# A minibinder against a lasso peptide biosynthesis B2 protein

A phenylalanine in a target loop, surrounded by side chains from two binder helices, was the landmark of this site. The target was the lasso peptide biosynthesis B2 protein from Xanthomonadaceae, possibly a single domain of it. All structures and binding outcomes here came from computation, not measurement.

Target sequence: MQKPLGHYTEVVAIVLAAKLRLELLPFAQVLDRVARGRRSAGVWNASSPAPEEDRLIRAAAVFRQVRLFVPVGMRCLIDSLALVKFLQKRKLHANIVFGVAIDPFSAHCWVQAGDLVLNDTLGNVASHIPIRVV

Starting binder, 75 residues: DDEDDFLKSARGGLSHEELIKIFDKVEDKLIEYFDEDSDFVKDFKKVLEEFKKNEKYKDEYVNKLIYLLIQNFQQ

The two are predicted to dock like this:
Amino acid sequence: MQKPLGHYTEVVAIVLAAKLRLELLPFAQVLDRVARGRRSAGVWNASSPAPEEDRLIRAAAVFRQVRLFVPVGMRCLIDSLALVKFLQKRKLHANIVFGVAIDPFSAHCWVQAGDLVLNDTLGNVASHIPIRVV
Amino acid sequence: DDEDDFLKSARGGLSHEELIKIFDKVEDKLIEYFDEDSDFVKDFKKVLEEFKKNEKYKDEYVNKLIYLLIQNFQQ
């Protein structure tokens, strides 16, 4: 059941770092760090996605399972920042997408690579208009 | 380029005019949900007005608008 607990310390550190950066840094700088981190892990290029998709799915699943045991409140922004960082450490590329829904109103963000949504359901994501991709 | 098409497909390539239309609808919803005189709604309106005037700094203003929304509505 708890096979990914070996990542617990790493996920705690990444989640806490994301939380602290949001509290201490301007939002634009937090997003700029995401973009810089993606460039350091390699430029995202959708030319050959299939083997990377399997790695993305597995890494995101590990993150989600371990995240359940981290005692930090679940928020879409913190969790999206943390997941992208977890993936970047594994040389995997993903974007944070920010979207809005109008009726009923909602603002949300999630992690996506190509058509693959990594930390939300397609139903929830599809109800939102994407307005920013980082 | 395939990368450019992907970004448009992910809706990250919305034009300044398209974003204005979306944010106008958002503003209308915020006024329904909140007191128009609240700091949140006043800040959103001010940033949106600046965004409308400044296509050159599109990403900066969109970041400010998104952060205001996420801070008050995040799931």

Binder helix 1 lay against target F105 and the strand residue I131. Helix 3 ran from target R132 past F98 and F27 to L77, and the binder's tail reached target R75, C76 and H108. Each round mutated the template, meaning the best design up to that point.

## 1. K29N/N63T

Scoring K29N/N63T suggested poorer binding, so the starting design remained the template. In helix 1, the shorter, neutral N29 kept target F105 but lost lysine's contact with I102 and salt bridge to D103, a plausible cost. In helix 3, T63 still hydrogen-bonded to target R132 and added contact with F27.

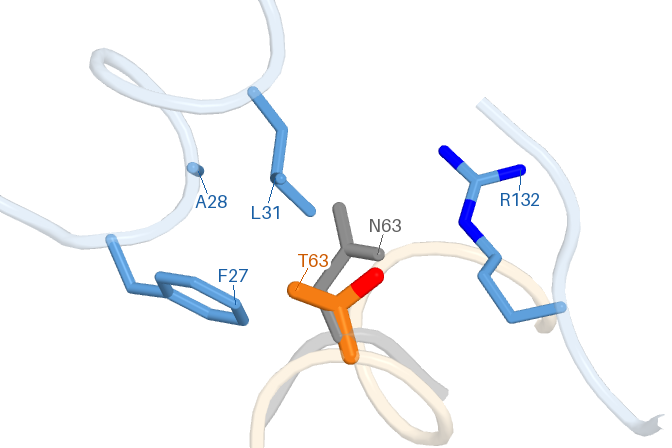
N63T beside target F27 and R132, with the old side chain gray, the new one orange and target residues blue. Here and below, any dashes link polar atoms that lie close in one sampled model; the description keeps to bonds found in a majority of the models.

## 2. F6K/Q74D

In the F6K/Q74D variant, the binder's predicted hold was about the same, and the template stood. Neither residue at loop position 6 engaged the target steadily. In the tail, Q74 had only rested against target R75, whereas D74 added hydrogen bonds, including to the C76 and L77 backbone. These brought the pair no evident advantage.

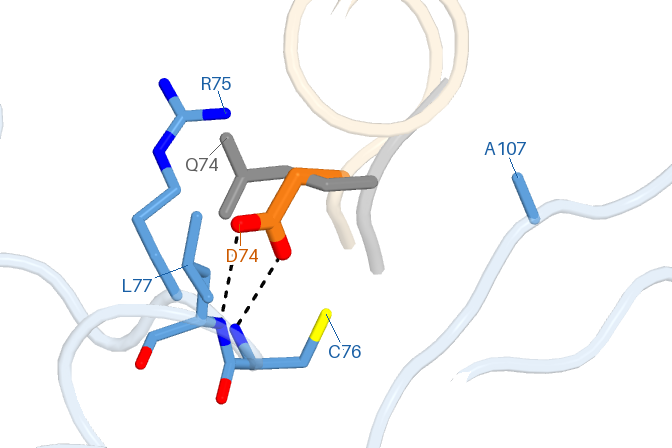
Q74D with target R75, C76 and L77.

## 3. F6M/I22V

F6M/I22V was tried; modelled binding held steady, and neither mutation was kept. Like F6, M6 had no stable partner. Shortening I22 in helix 1 replaced its packing against target I131 with glancing contacts, which this combination apparently tolerated.

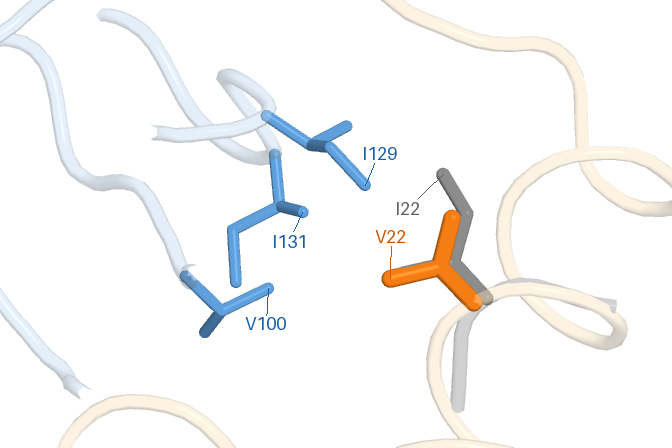
I22V with target V100, I129 and I131.

## 4. G12S/N63G

Swapped into the template, G12S/N63G impaired predicted binding. Loop residue S12 lost glycine's faint contact with target V133, and G63 lost the hydrogen bond to target R132. Glycine may also have loosened helix 3, though neither mutation was tested alone.

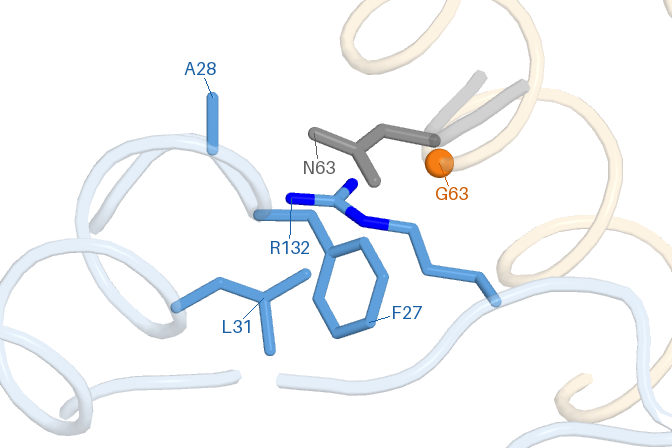
N63G with target F27 and R132.

## 5. L19R/K29H

Scoring L19R/K29H pointed to weaker predicted binding. In helix 1, R19 hydrogen-bonded to the backbone of target I131 in place of leucine's nonpolar packing. H29 kept target F105 but lost I102 and the D103 salt bridge, as N29 had. Either loss could have contributed.

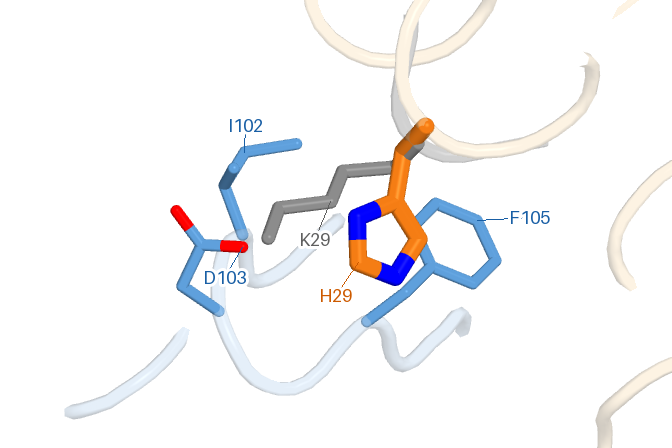
K29H with target I102, D103 and F105.

## 6. A10G/N72V

In the A10G/N72V variant, the computed hold on the target was stronger, and this became the template. Loop residue A10 had grazed target P130 and V133, and G10 grazed only V133. Position 72 in helix 3 had no steady contact before or after, so direct contacts did not explain the gain. Elsewhere, binder L7 reached target Q112 and binder Q74 engaged target C76 and L77, hinting at an indirect effect.

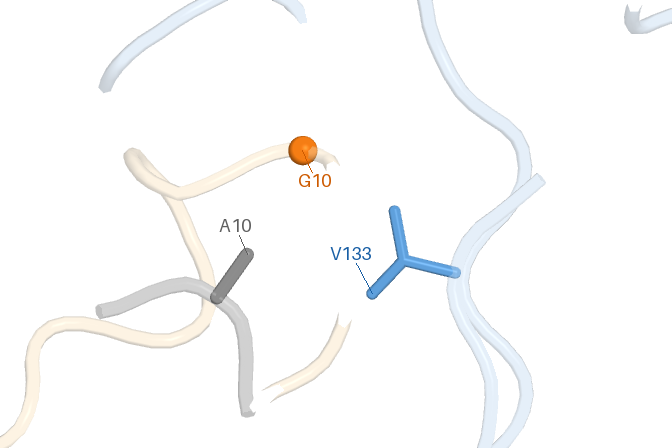
A10G near target V133, with the old binder laid onto the new pose.

## 7. I66L/L69F

I66L/L69F was tried; modelled binding dropped sharply. In helix 3, L66 kept target F98 and R132 but exchanged I131 for F27. L69 had lain against target F105, whereas F69 met V100, A107 and I131. Both replacements were hydrophobic, which suggests that shape mattered in this central patch.

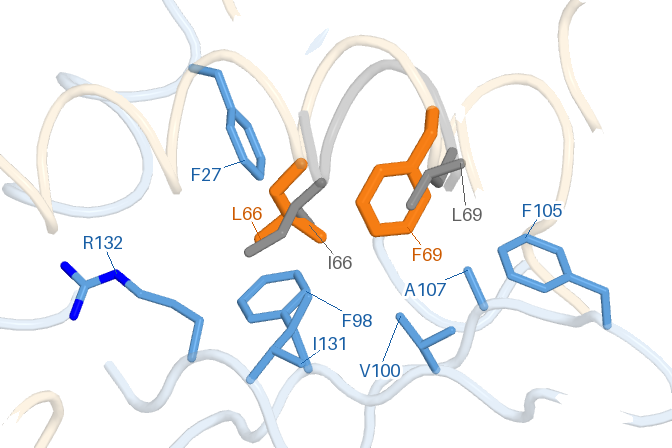
I66L/L69F with target F27, F98, F105, A107 and I131.

## 8. Y67E/F73Y

Placed in the template, Y67E/F73Y weakened predicted binding. In helix 3, Y67 had contacted target F27 and L77 and hydrogen-bonded to the backbone of target L22. E67 kept only F27, and its charge probably suited that nonpolar surface poorly. Y73 stayed against target F105, as F73 had.

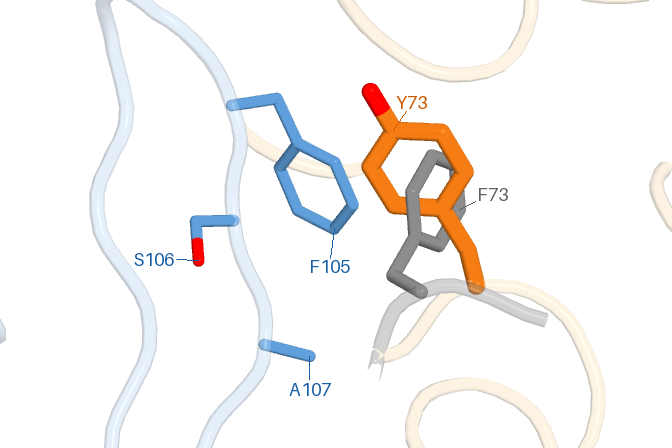
F73Y with target F105, S106 and A107.

## 9. Y67K/Q74Y

Scoring Y67K/Q74Y suggested poorer binding. K67 lost target L22 and L77 just as E67 had, so neither charge reproduced the ring's contacts. In the tail, Y74 lay against target C76, A107 and H108, giving up glutamine's contact with R75 and its hydrogen bonds to the C76 and L77 backbone.

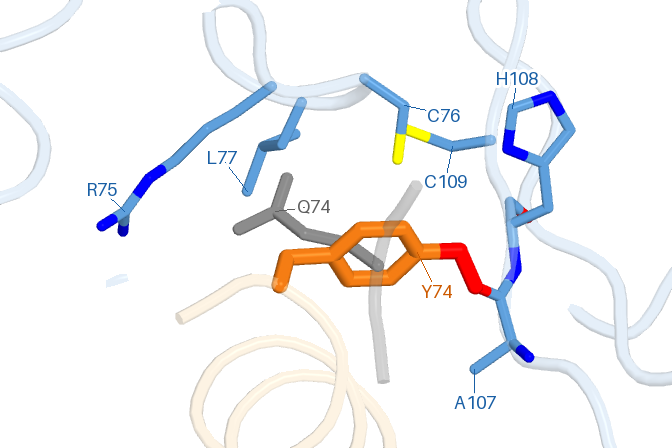
Q74Y with target R75, C76, L77, A107 and H108.

## 10. G12M/V62W

In the G12M/V62W variant, the predicted hold was far weaker. M12 lost the loop's light touch on target V133. In helix 3, W62 kept target R132 and added packing and a hydrogen bond at I131, while binder D59 stopped packing against R132. These contacts hardly explained so large a drop, though bulk at either position may have disturbed the fit.

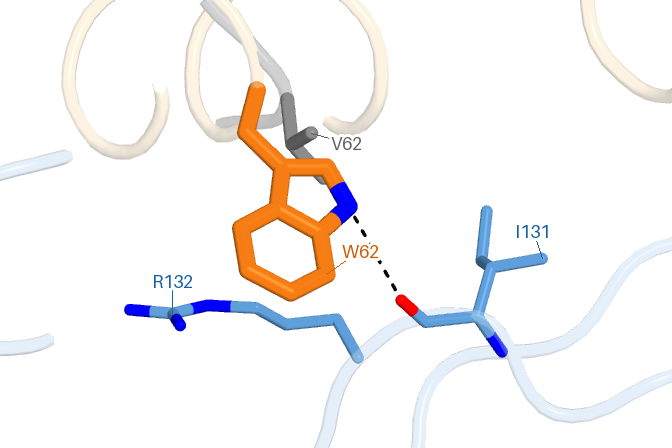
V62W with target I131 and R132.

## 11. L14F/Y67V

L14F/Y67V was tried; computed binding fell steeply. Loop position 14 shifted from target I131 to I129 and P130. V67 kept target F27 but lost L22 and L77, presumably because valine was too short to span them and had no hydroxyl.

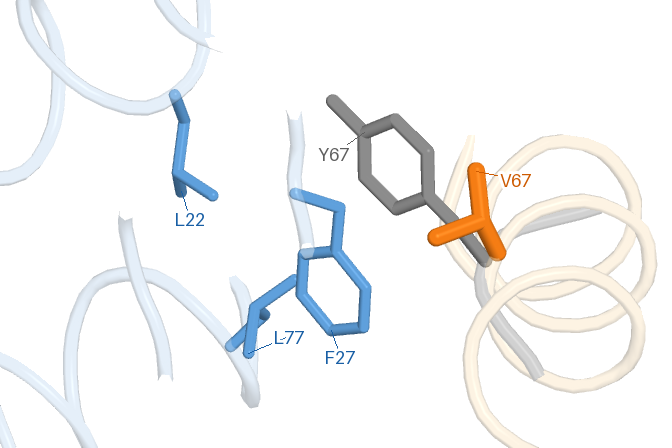
Y67V with target L22, F27 and L77.

## 12. F6M/L7H

Swapped into the template, F6M/L7H left predicted binding about level and was not retained. M6 lost phenylalanine's contact with target P130, and H7 left target Q112 and only brushed P130. Those contacts from the binder's N-terminal loop seemed dispensable here.

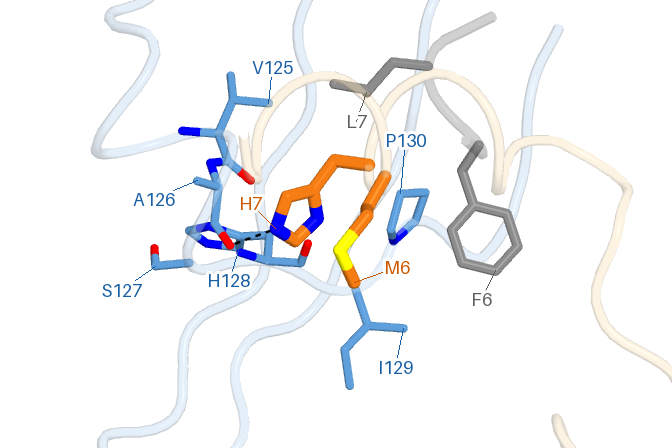
F6M/L7H near target H128, I129 and P130, with the old binder laid onto the new pose.

## 13. F6E/L14F

Scoring F6E/L14F suggested essentially unchanged binding, and the template stood. E6 lost target P130, while F14 again moved from target I131 to I129 and P130. That L14F was tolerated here made Y67V the likelier cause of the drop in round 11.

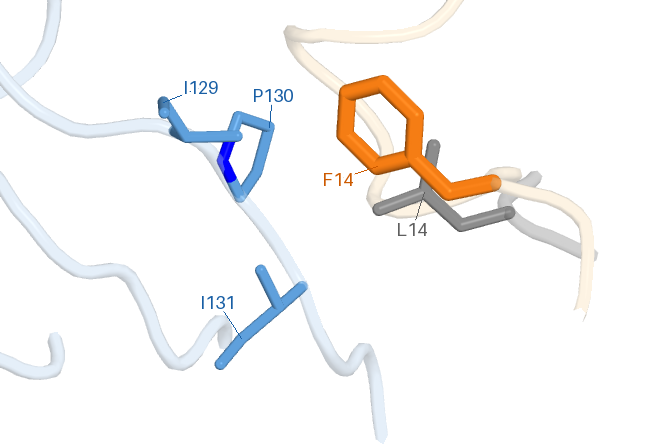
L14F with target I129, P130 and I131.

## 14. I22V/F73I

In the I22V/F73I variant, the modelled hold was weaker. V22 traded target I131 for I129. I73 still met target F105, but binder L69 no longer did, and binder Q75 lost its backbone hydrogen bond to target C76. Since I22V had been tolerated in round 3, suspicion fell on losing the aromatic ring at 73.

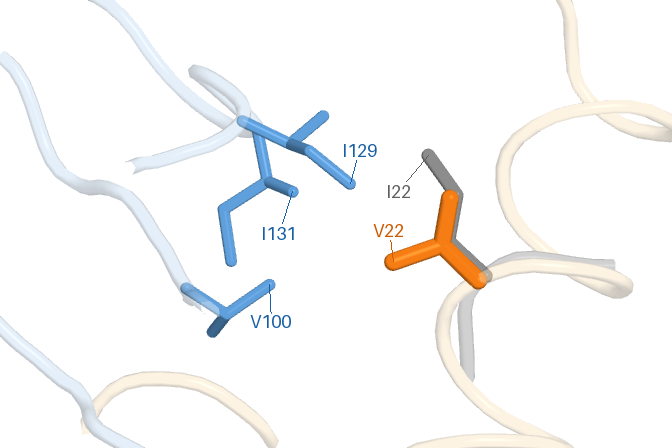
I22V with target V100, I129 and I131.

## 15. V62A/F73E

V62A/F73E was tried; predicted binding dropped. A62 no longer reached target R132, and binder D59 lost its salt bridge to that arginine. E73 left target F105 for C76, hydrogen-bonding to its backbone. That new bond apparently could not offset the losses at both ends of helix 3.

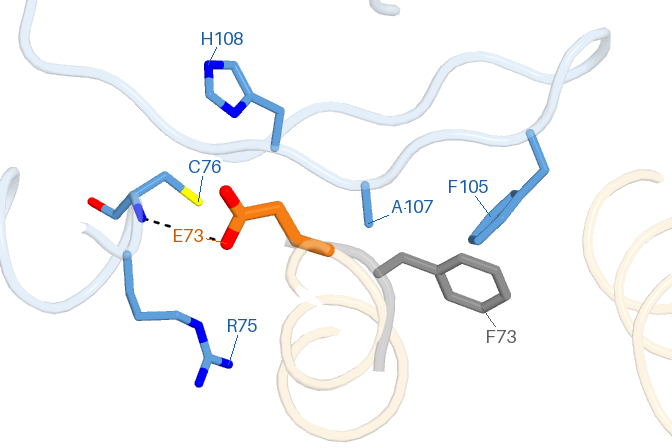
F73E with target C76 and F105.

## 16. F6M/L14K

Introduced into the template, F6M/L14K boosted predicted binding, and both mutations were carried forward. M6 kept target P130 and added V97. K14 exchanged leucine's packing against target I131 for a hydrogen bond to the P130 backbone. F6M had brought no gain in rounds 3 and 12, so the benefit probably came from K14 or from the two flexible side chains settling together.

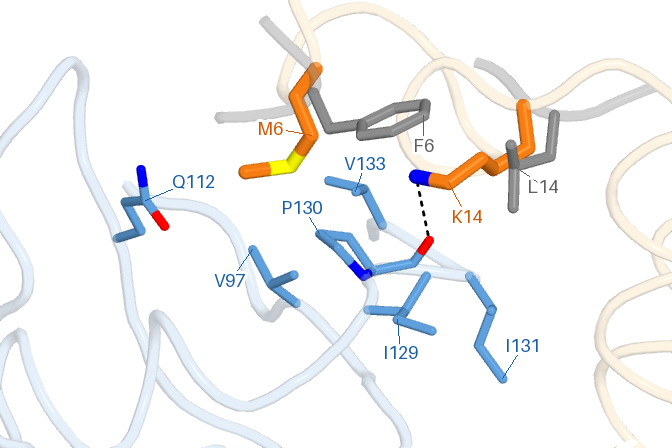
F6M/L14K with target V97, P130 and I131.

## 17. G12A/Y67E

Scoring G12A/Y67E indicated poorer predicted binding. A12 packed against target P130, I131 and R132, which glycine had only skimmed. E67 again kept target F27 but lost L77, and binder Q74 lost its hydrogen bond to target C76. As in round 8, a carboxylate plausibly made a poor substitute for the ring.

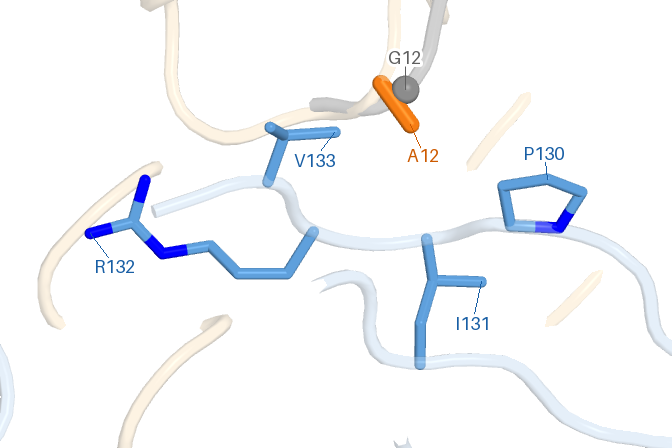
G12A with target P130, I131, R132 and V133.

## 18. N63Y/Y67V

In the N63Y/Y67V variant, the predicted hold was far weaker. N63 had hydrogen-bonded to target R132, and Y67 had bridged target F27 and L77. The mutant could not be placed reliably on the target, so no new contacts could be interpreted.

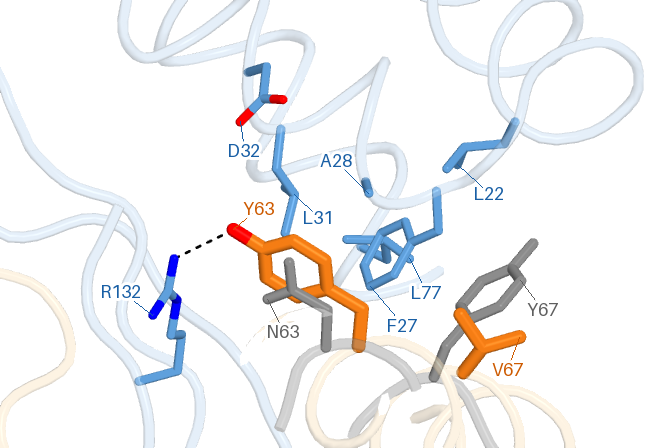
N63Y/Y67V with target F27, L77 and R132.

## The resulting design

The best design came from round 16 and carried F6M/A10G/L14K/N72V. It was predicted to bind better than the start, with a confidently modelled interface.

Final binder: DDEDDMLKSGRGGKSHEELIKIFDKVEDKLIEYFDEDSDFVKDFKKVLEEFKKNEKYKDEYVNKLIYLLIQVFQQ

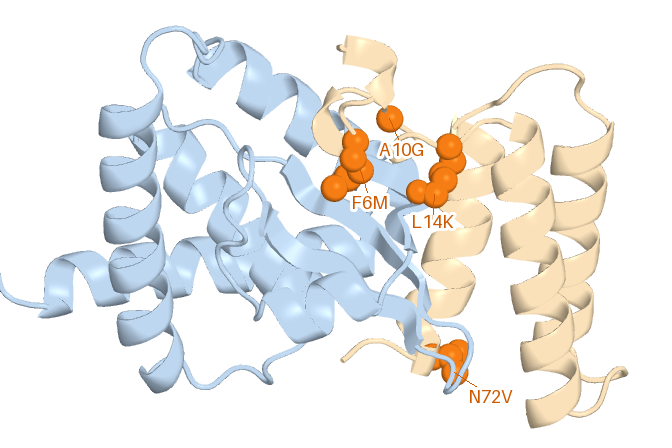
The final complex, with the target pale blue, the binder pale orange and side chains that differ from the start as orange spheres.

## What this target wants from a binder

The predictions favored a closely fitted hydrophobic core. Binder V26, Y33, L69 and F73 surrounded target F105, and binder L19, I22, F23 and I66 covered target I131. Binder I70 met target F98, while the ring of binder Y67 spanned target F27 and L77.

Around that core, they favored a long cation at binder 29 for target D103, binder D59, V62 and N63 beside target R132, and a polar tail at 74 and 75 bonding to the target backbone around C76. Both gains included mutations in the N-terminal loop, where binder M6 and K14 ended up at target P130, and binder G10 paired its backbone with target V133.

The predictions disfavored variants that put a charged or small residue at binder 67, replaced K29, N63 or F73, resized V62, enlarged G12, or reshaped I66 and L69 together. Because every mutation came in a pair, these preferences for single positions remain inferences.